Side-chain changes in a minibinder for a plant fructosidase inhibitor-like protein

The target is cell wall / vacuolar inhibitor of fructosidase 2-like, from Mesangiospermae.

Target sequence: MTSSLYMFLLISLILTSLTNGDAGLIQTTCKTTKYADLCVSILHSDPTSLNSDTKGLALILIRVATANATATSTFLSSQLLTTTNDTTLKTVLKECSHMYAFSGDALRASVQDFASESYDYAYMHVMAGADYPNACRNAFRRYPKLIYPQAIASREDELKHICDVVLGLTDHLGF

Starting binder sequence: MTKPEKLKAWAEEMKKKFRKLFEKFKELRKLEKEGQPDPEGMEHLKREHSDFLEEVFREFLEII

Structure prediction before any mutation:
């Protein structure tokens, strides 16, 4: 009798969780983050988010952050670096390209951490992903005549905001 | 040492340093779960982590 009642209650709890709307989960999850509108926007742009739990939502956001970091690295190395004649600026842009590649590598490592449910490792790797852009900004500051380009600053802000959303979700996964 | 050998040795050393920072982070997060948050310790660890990332980048540049 108790075993049957326990199984019924457990099954009902599972079914309730599965049927409580992934769109509602997106809103509820994103509300807990600093950048709720950004969170919702990214998740709505991925159709798999509607069938995702909180772990899956975080993975979608990590993949977007990873793509952003990698694209910024490429932008620095193939577009900005190749269109300038300033030797000092070329040096800094090359350094910045490496830092954004390191950011992408850290974020890629957090995907593996999520796969093994090592959420405290994931948190540290996402923090690293958000911090590597600071080294690029600092590299520009070493040369007073260089101006930190708005194209880099906006990419820095975007990546850091996505990472901050991921950190918020990772806290919910109970490291 | 060749560049690939230097990069491999550097990567192994940086992994070791990261693991030490991670163990500190894990302990602080465990205390938070137990209701004993240490926000000053966490702030210090975040600064140590940022300093570590600058070291990683600086040493990488010396190799390449």

All structures and binding outcomes described here are computed predictions, not measurements.

What happens with Lys26→Glu, which reverses a charge on the binder's first helix that only grazes the target's Asp120? Computed binding goes down sharply, and the starting design remains the running best. The variant cannot be placed reliably on the target, but repulsion between the glutamate and Asp120 is a plausible cause.

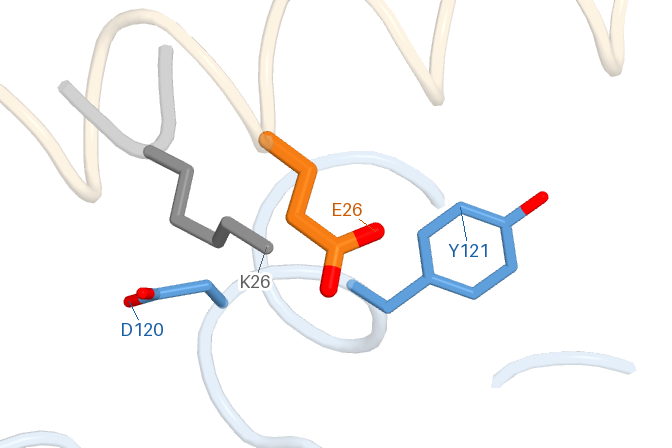
Lys26→Glu near the target's Asp120 and Tyr121, with the old side chain gray, the new one orange and target residues blue. These views use one predicted model apiece and draw its polar contacts as dashes; the text counts only contacts that most of the models share.

On the binder's second helix, Phe60 rests against the target's His98 and Phe102, so how does Phe60→Val fare? It is predicted to bind worse and is dropped. Again no dependable pose emerges, though valine may be too short to cover both target rings.

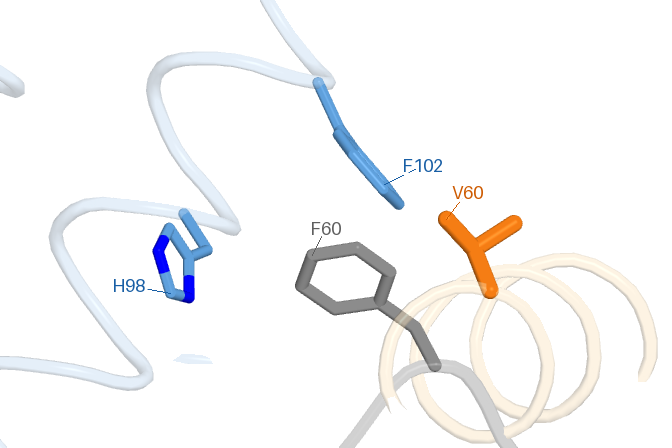
Phe60→Val beside the target's His98 and Phe102.

What about Phe57→Val, one turn earlier, where the ring lies against the target's Glu95, His98 and Met99? Computed binding goes up greatly, making this the running best. Valine keeps Met99 and trades the other partners for the target's Phe102 and Tyr132. Elsewhere, binder Leu61 gains the target's His98, while some contacts go, including binder Ser50's hydrogen bond to target Asp131. A compact nonpolar side chain probably lets the helix settle more comfortably here.

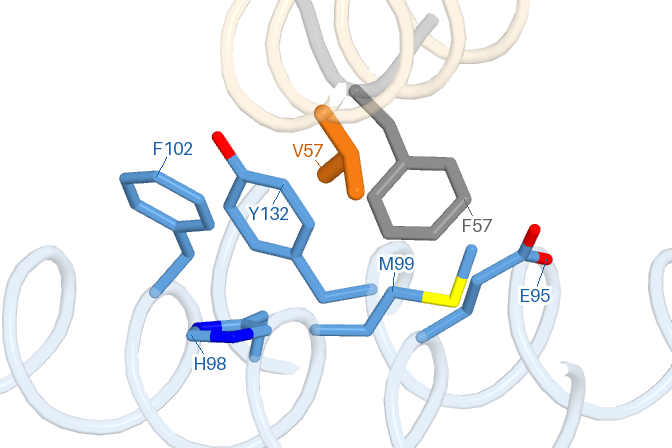
Phe57→Val among the target's Glu95, His98, Met99, Phe102 and Tyr132.

Does Arg29→Lys matter, given that this first-helix arginine forms salt bridges with the target's Asp120 and Asp171? The variant is predicted to bind worse, so arginine stays. Lysine holds Asp171 and touches the target's Phe175 but lets go of Asp120, suggesting that arginine's broader charged tip spans the acids more easily.

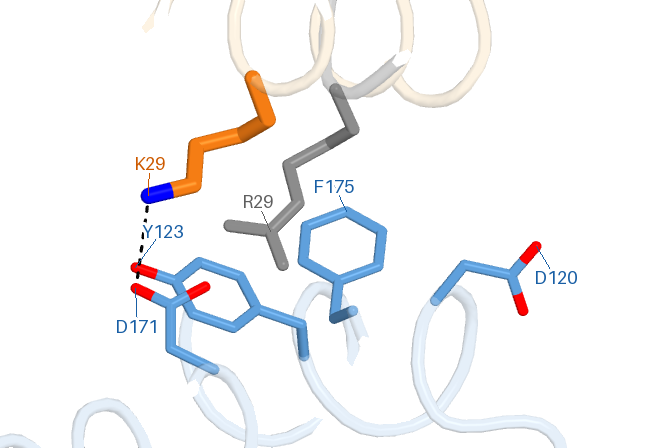
Arg29→Lys with the target's Asp120, Tyr123, Asp171 and Phe175.

His49, on the binder's second helix, sits against the target's nonpolar Met124, Met127 and Ala128, so what does His49→Ile do? Computed binding goes down a long way, and the change is discarded. Of those partners, isoleucine reaches only Met124. The flat histidine ring seems to fit in a way that a branched, greasier side chain cannot.

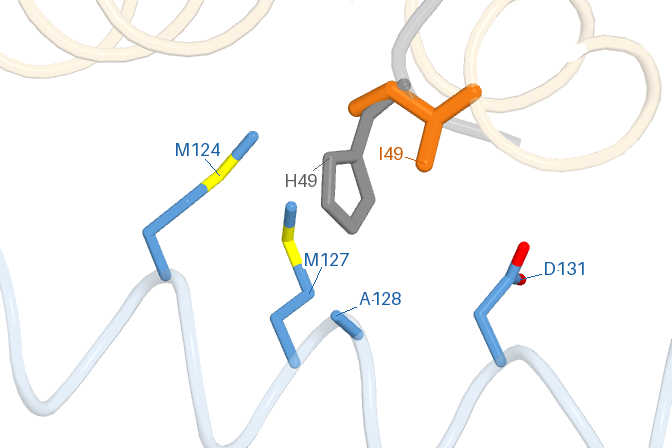
His49→Ile with the target's Met124, Met127, Ala128 and Asp131.

How does Lys46→Met play out on the same helix, where the lysine leans on the target's Met127? It is predicted to bind worse and is not kept. Methionine still touches Met127, and binder Ser50 regains its hydrogen bond to target Asp131, so the contacts do not explain the loss.

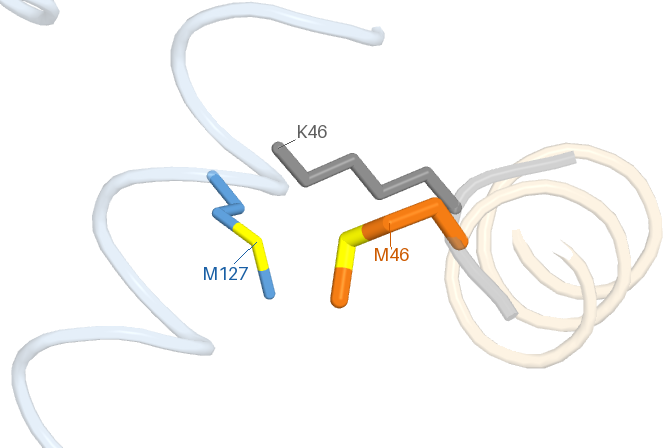
Lys46→Met beside the target's Met127.

What follows from Ile64→Ser in the binder's tail, where the isoleucine touches the target's His98? Computed binding goes down steeply, so isoleucine stays. Serine finds no lasting partner, binder Trp10 leaves target Phe102, and binder Phe25 and Arg29 leave target Asp120. A longer side chain here may help hold the whole binder in position.

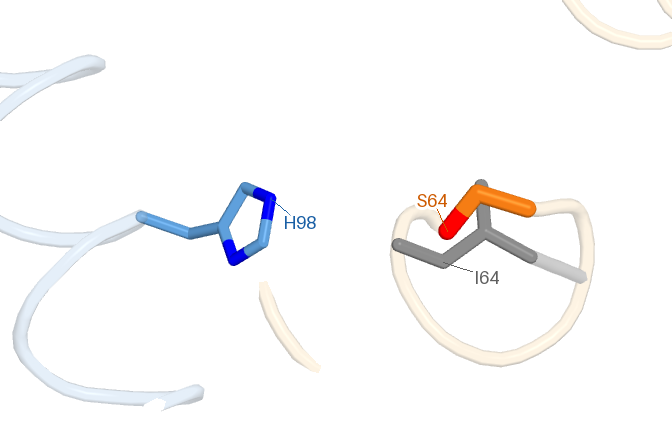
Ile64→Ser near the target's His98.

Val56, on the binder's second helix, only brushes the target's Tyr132, so what comes of enlarging it with Val56→Tyr? The design is predicted to bind much worse and is set aside. Tyrosine reaches the target's Phe102, but binder Trp10 loses that same ring and binder Ile64 loses target His98. The added bulk probably displaces more useful contacts.

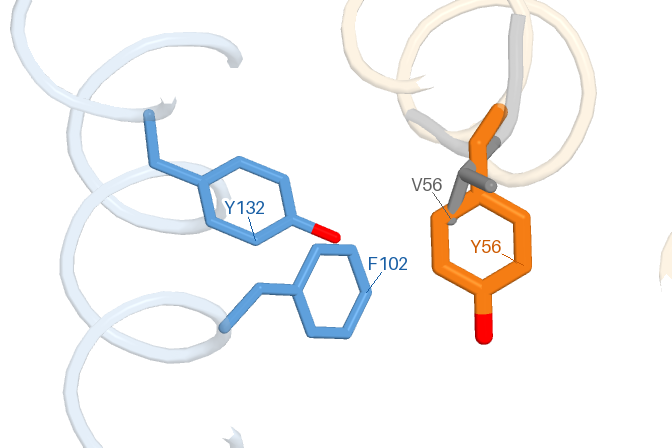
Val56→Tyr with the target's Phe102 and Tyr132.

What does Asp38→Asn do, removing a charge from a binder loop position with no stable target contact? Computed binding stays about level, and the running best is unchanged. Asparagine does not engage the target either, which likely explains why.

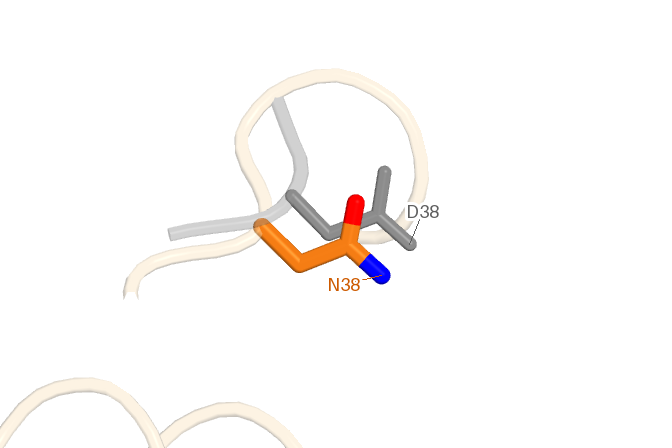
Asp38→Asn, with no target residue close enough to draw.

On the binder's first helix, Lys33 lies against the target's Phe175, so how does Lys33→Arg compare? Computed binding goes up, and the change is carried forward. Arginine keeps Phe175 and adds a salt bridge to target Asp120 and a hydrogen bond to the backbone of target Gly174. Its reach and multiple hydrogen-bond donors probably suit this acidic area.

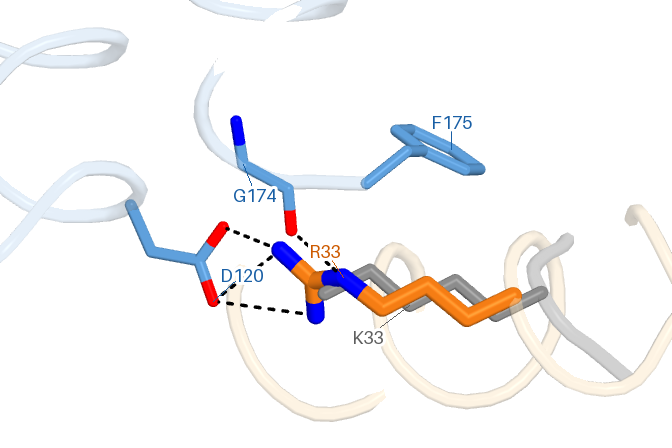
Lys33→Arg with the target's Asp120, Gly174 and Phe175.

What is the effect of Phe22→Val, at a first-helix site that contacts the target's Asp120, Tyr121 and Met124? This step is predicted to bind better and becomes the running best. Valine keeps the same partners, while binder Lys26 now meets Asp120 and binder His49 hydrogen-bonds to target Asp131. Less bulk may allow a closer seat, apparently outweighing the loss of binder Arg29's hold on Asp120 and binder Arg33's bond to target Gly174.

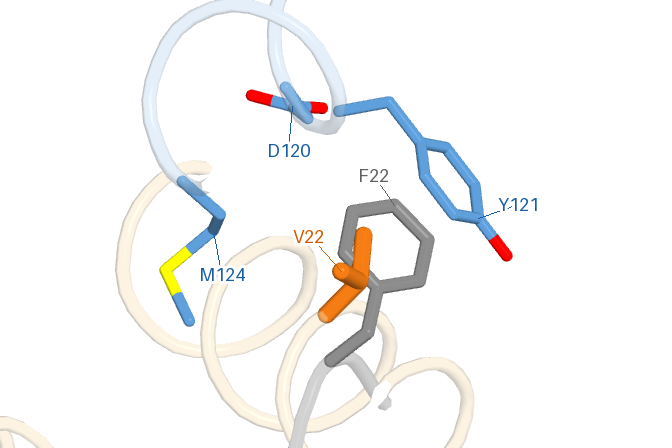
Phe22→Val against the target's Asp120, Tyr121 and Met124.

And if Val22→Tyr puts a hydroxyl-bearing ring against those same three target residues? Computed binding goes down, so valine stays. Tyrosine touches them all, but the contacts just gained by binder Lys26 and His49 vanish, and binder Arg29 returns to target Asp120. A large ring seems to push the binder back toward its earlier seating.

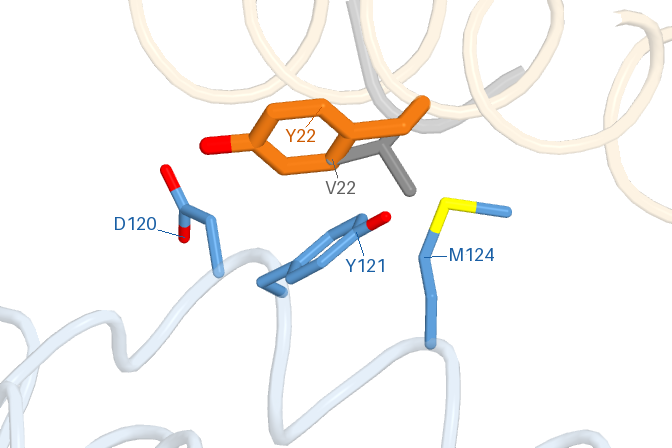
Val22→Tyr against the target's Asp120, Tyr121 and Met124.

How does Phe60→Tyr fare, adding a hydroxyl to the binder ring that meets the target's His98 and Phe102? It is predicted to bind about equally well, and phenylalanine is retained. Tyrosine preserves both contacts, suggesting that the shared ring is what counts.

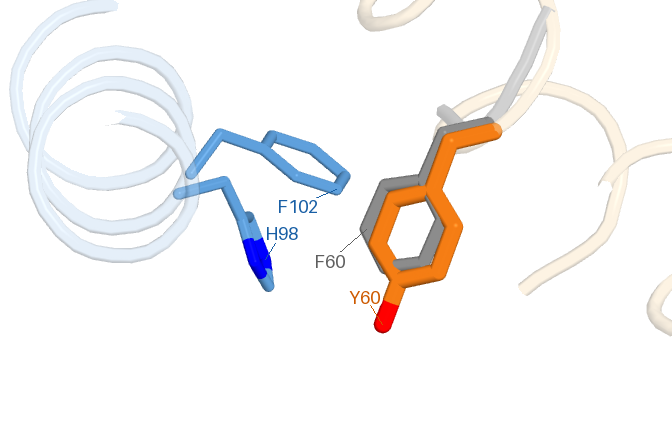
Phe60→Tyr beside the target's His98 and Phe102.

What happens when Val22→Ser offers the target's Asp120, Tyr121 and Met124 a small polar group in place of valine? Computed binding holds roughly steady, and the running best keeps valine. Serine touches only Tyr121, and binder His49 loses its bond to target Asp131, but binder Glu23 and Glu54 gain hydrogen bonds to target Tyr121 and Asn138, respectively. Small size appears to matter more here than nonpolar character.

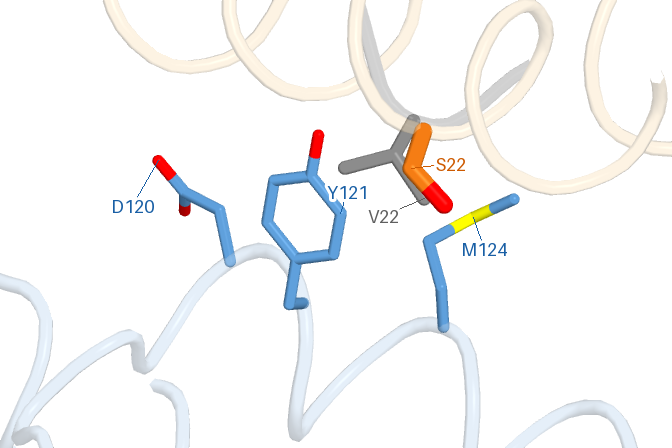
Val22→Ser with the target's Asp120, Tyr121 and Met124.

With Arg33 and Val22 now in the binder, what does Phe60→Val do at the site facing the target's His98 and Phe102? Computed binding goes down heavily, and the change is rejected. Valine keeps Phe102 but misses His98, and binder Trp10 comes off Phe102, consistent with a side chain too small for the patch.

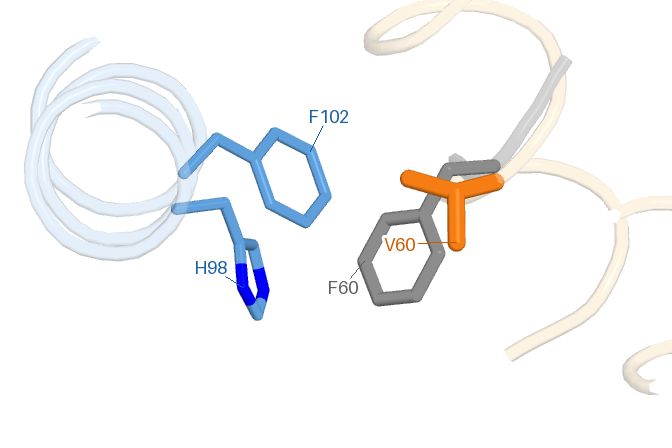
Phe60→Val near the target's His98 and Phe102.

What about Ile64→Glu, placing a charge where the binder's tail touches the target's His98? Predicted binding is about the same, and isoleucine remains. Glutamate hydrogen-bonds to His98, which presumably makes up for the lost packing in a way the shorter serine could not.

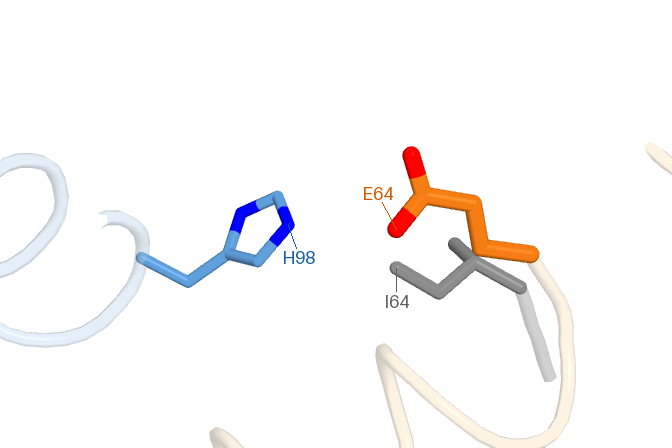
Ile64→Glu beside the target's His98.

How does Phe60→Gln turn out, swapping the ring on the target's His98 and Phe102 for a flexible polar side chain? It is predicted to bind far worse and is dropped. Glutamine retains only Phe102, while binder Trp10 and Ile64 lose Phe102 and His98, respectively. Length alone seems a poor substitute for an aromatic face.

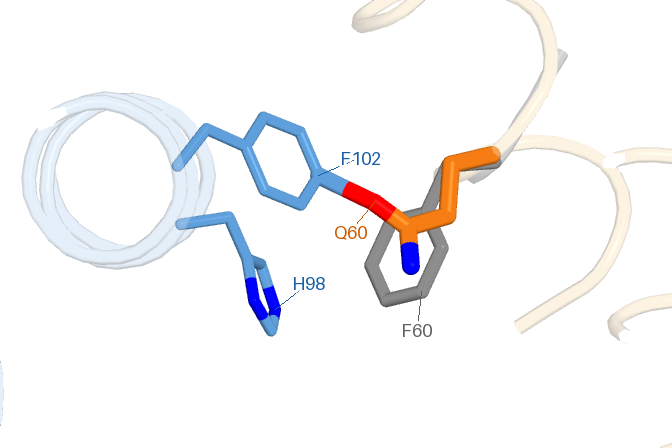
Phe60→Gln with the target's His98 and Phe102.

What does Leu61→Glu do on the second helix, where leucine lies against the target's Glu95 and His98? Computed binding is essentially unchanged, and leucine is kept. Glutamate still contacts Glu95 and hydrogen-bonds to His98, perhaps offsetting binder Ile64's lost contact with that histidine.

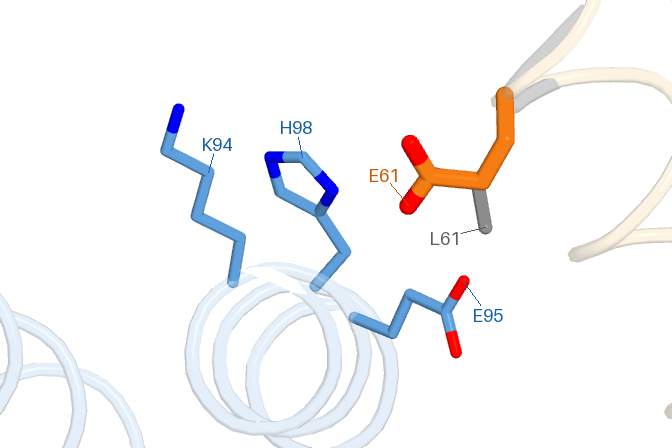
Leu61→Glu with the target's Lys94, Glu95 and His98.

The best design overall carries Phe22→Val/Lys33→Arg/Phe57→Val. It is predicted to bind far better than the start, with a confidently modelled interface.

Its sequence is: MTKPEKLKAWAEEMKKKFRKLVEKFKELRKLEREGQPDPEGMEHLKREHSDFLEEVVREFLEII

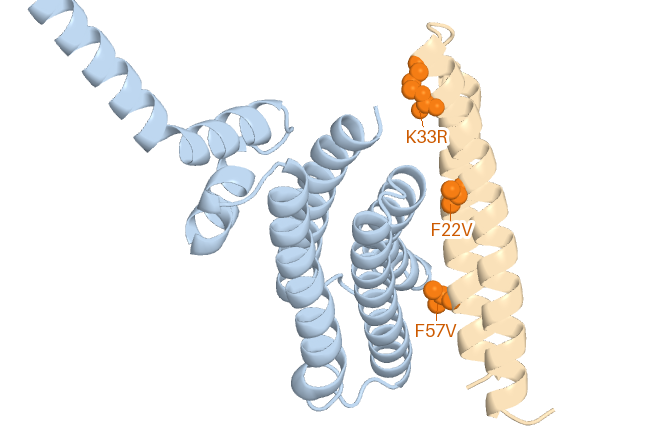
The whole final complex, with the target pale blue, the binder pale orange and the side chains that differ from the start as orange spheres.

Against the target's His98, Met99, Phe102 and Tyr132, the predictions favor a compact valine at binder position 57 and an aromatic ring, phenylalanine or tyrosine, at 60. Binder Trp10 and Leu53 also line this patch, though neither is varied. Binder positions 61 and 64 each accept a nonpolar side chain or a glutamate that reaches target His98. Along the target's stretch from Asp120 to Asp131, the predictions favor a small binder residue at 22, between the contacts made by Phe18 and Phe25, with lysine at 26 and 46 and histidine at 49. Near the target's Asp171 and Phe175 they favor arginine at binder positions 29 and 33, although only Arg29 retains a salt bridge in the final model.

The same predictions argue against giving the binder large rings at 22, 56 or 57, an acid at 26, isoleucine at 49, methionine at 46, a nonaromatic side chain at 60 or a short serine at 64.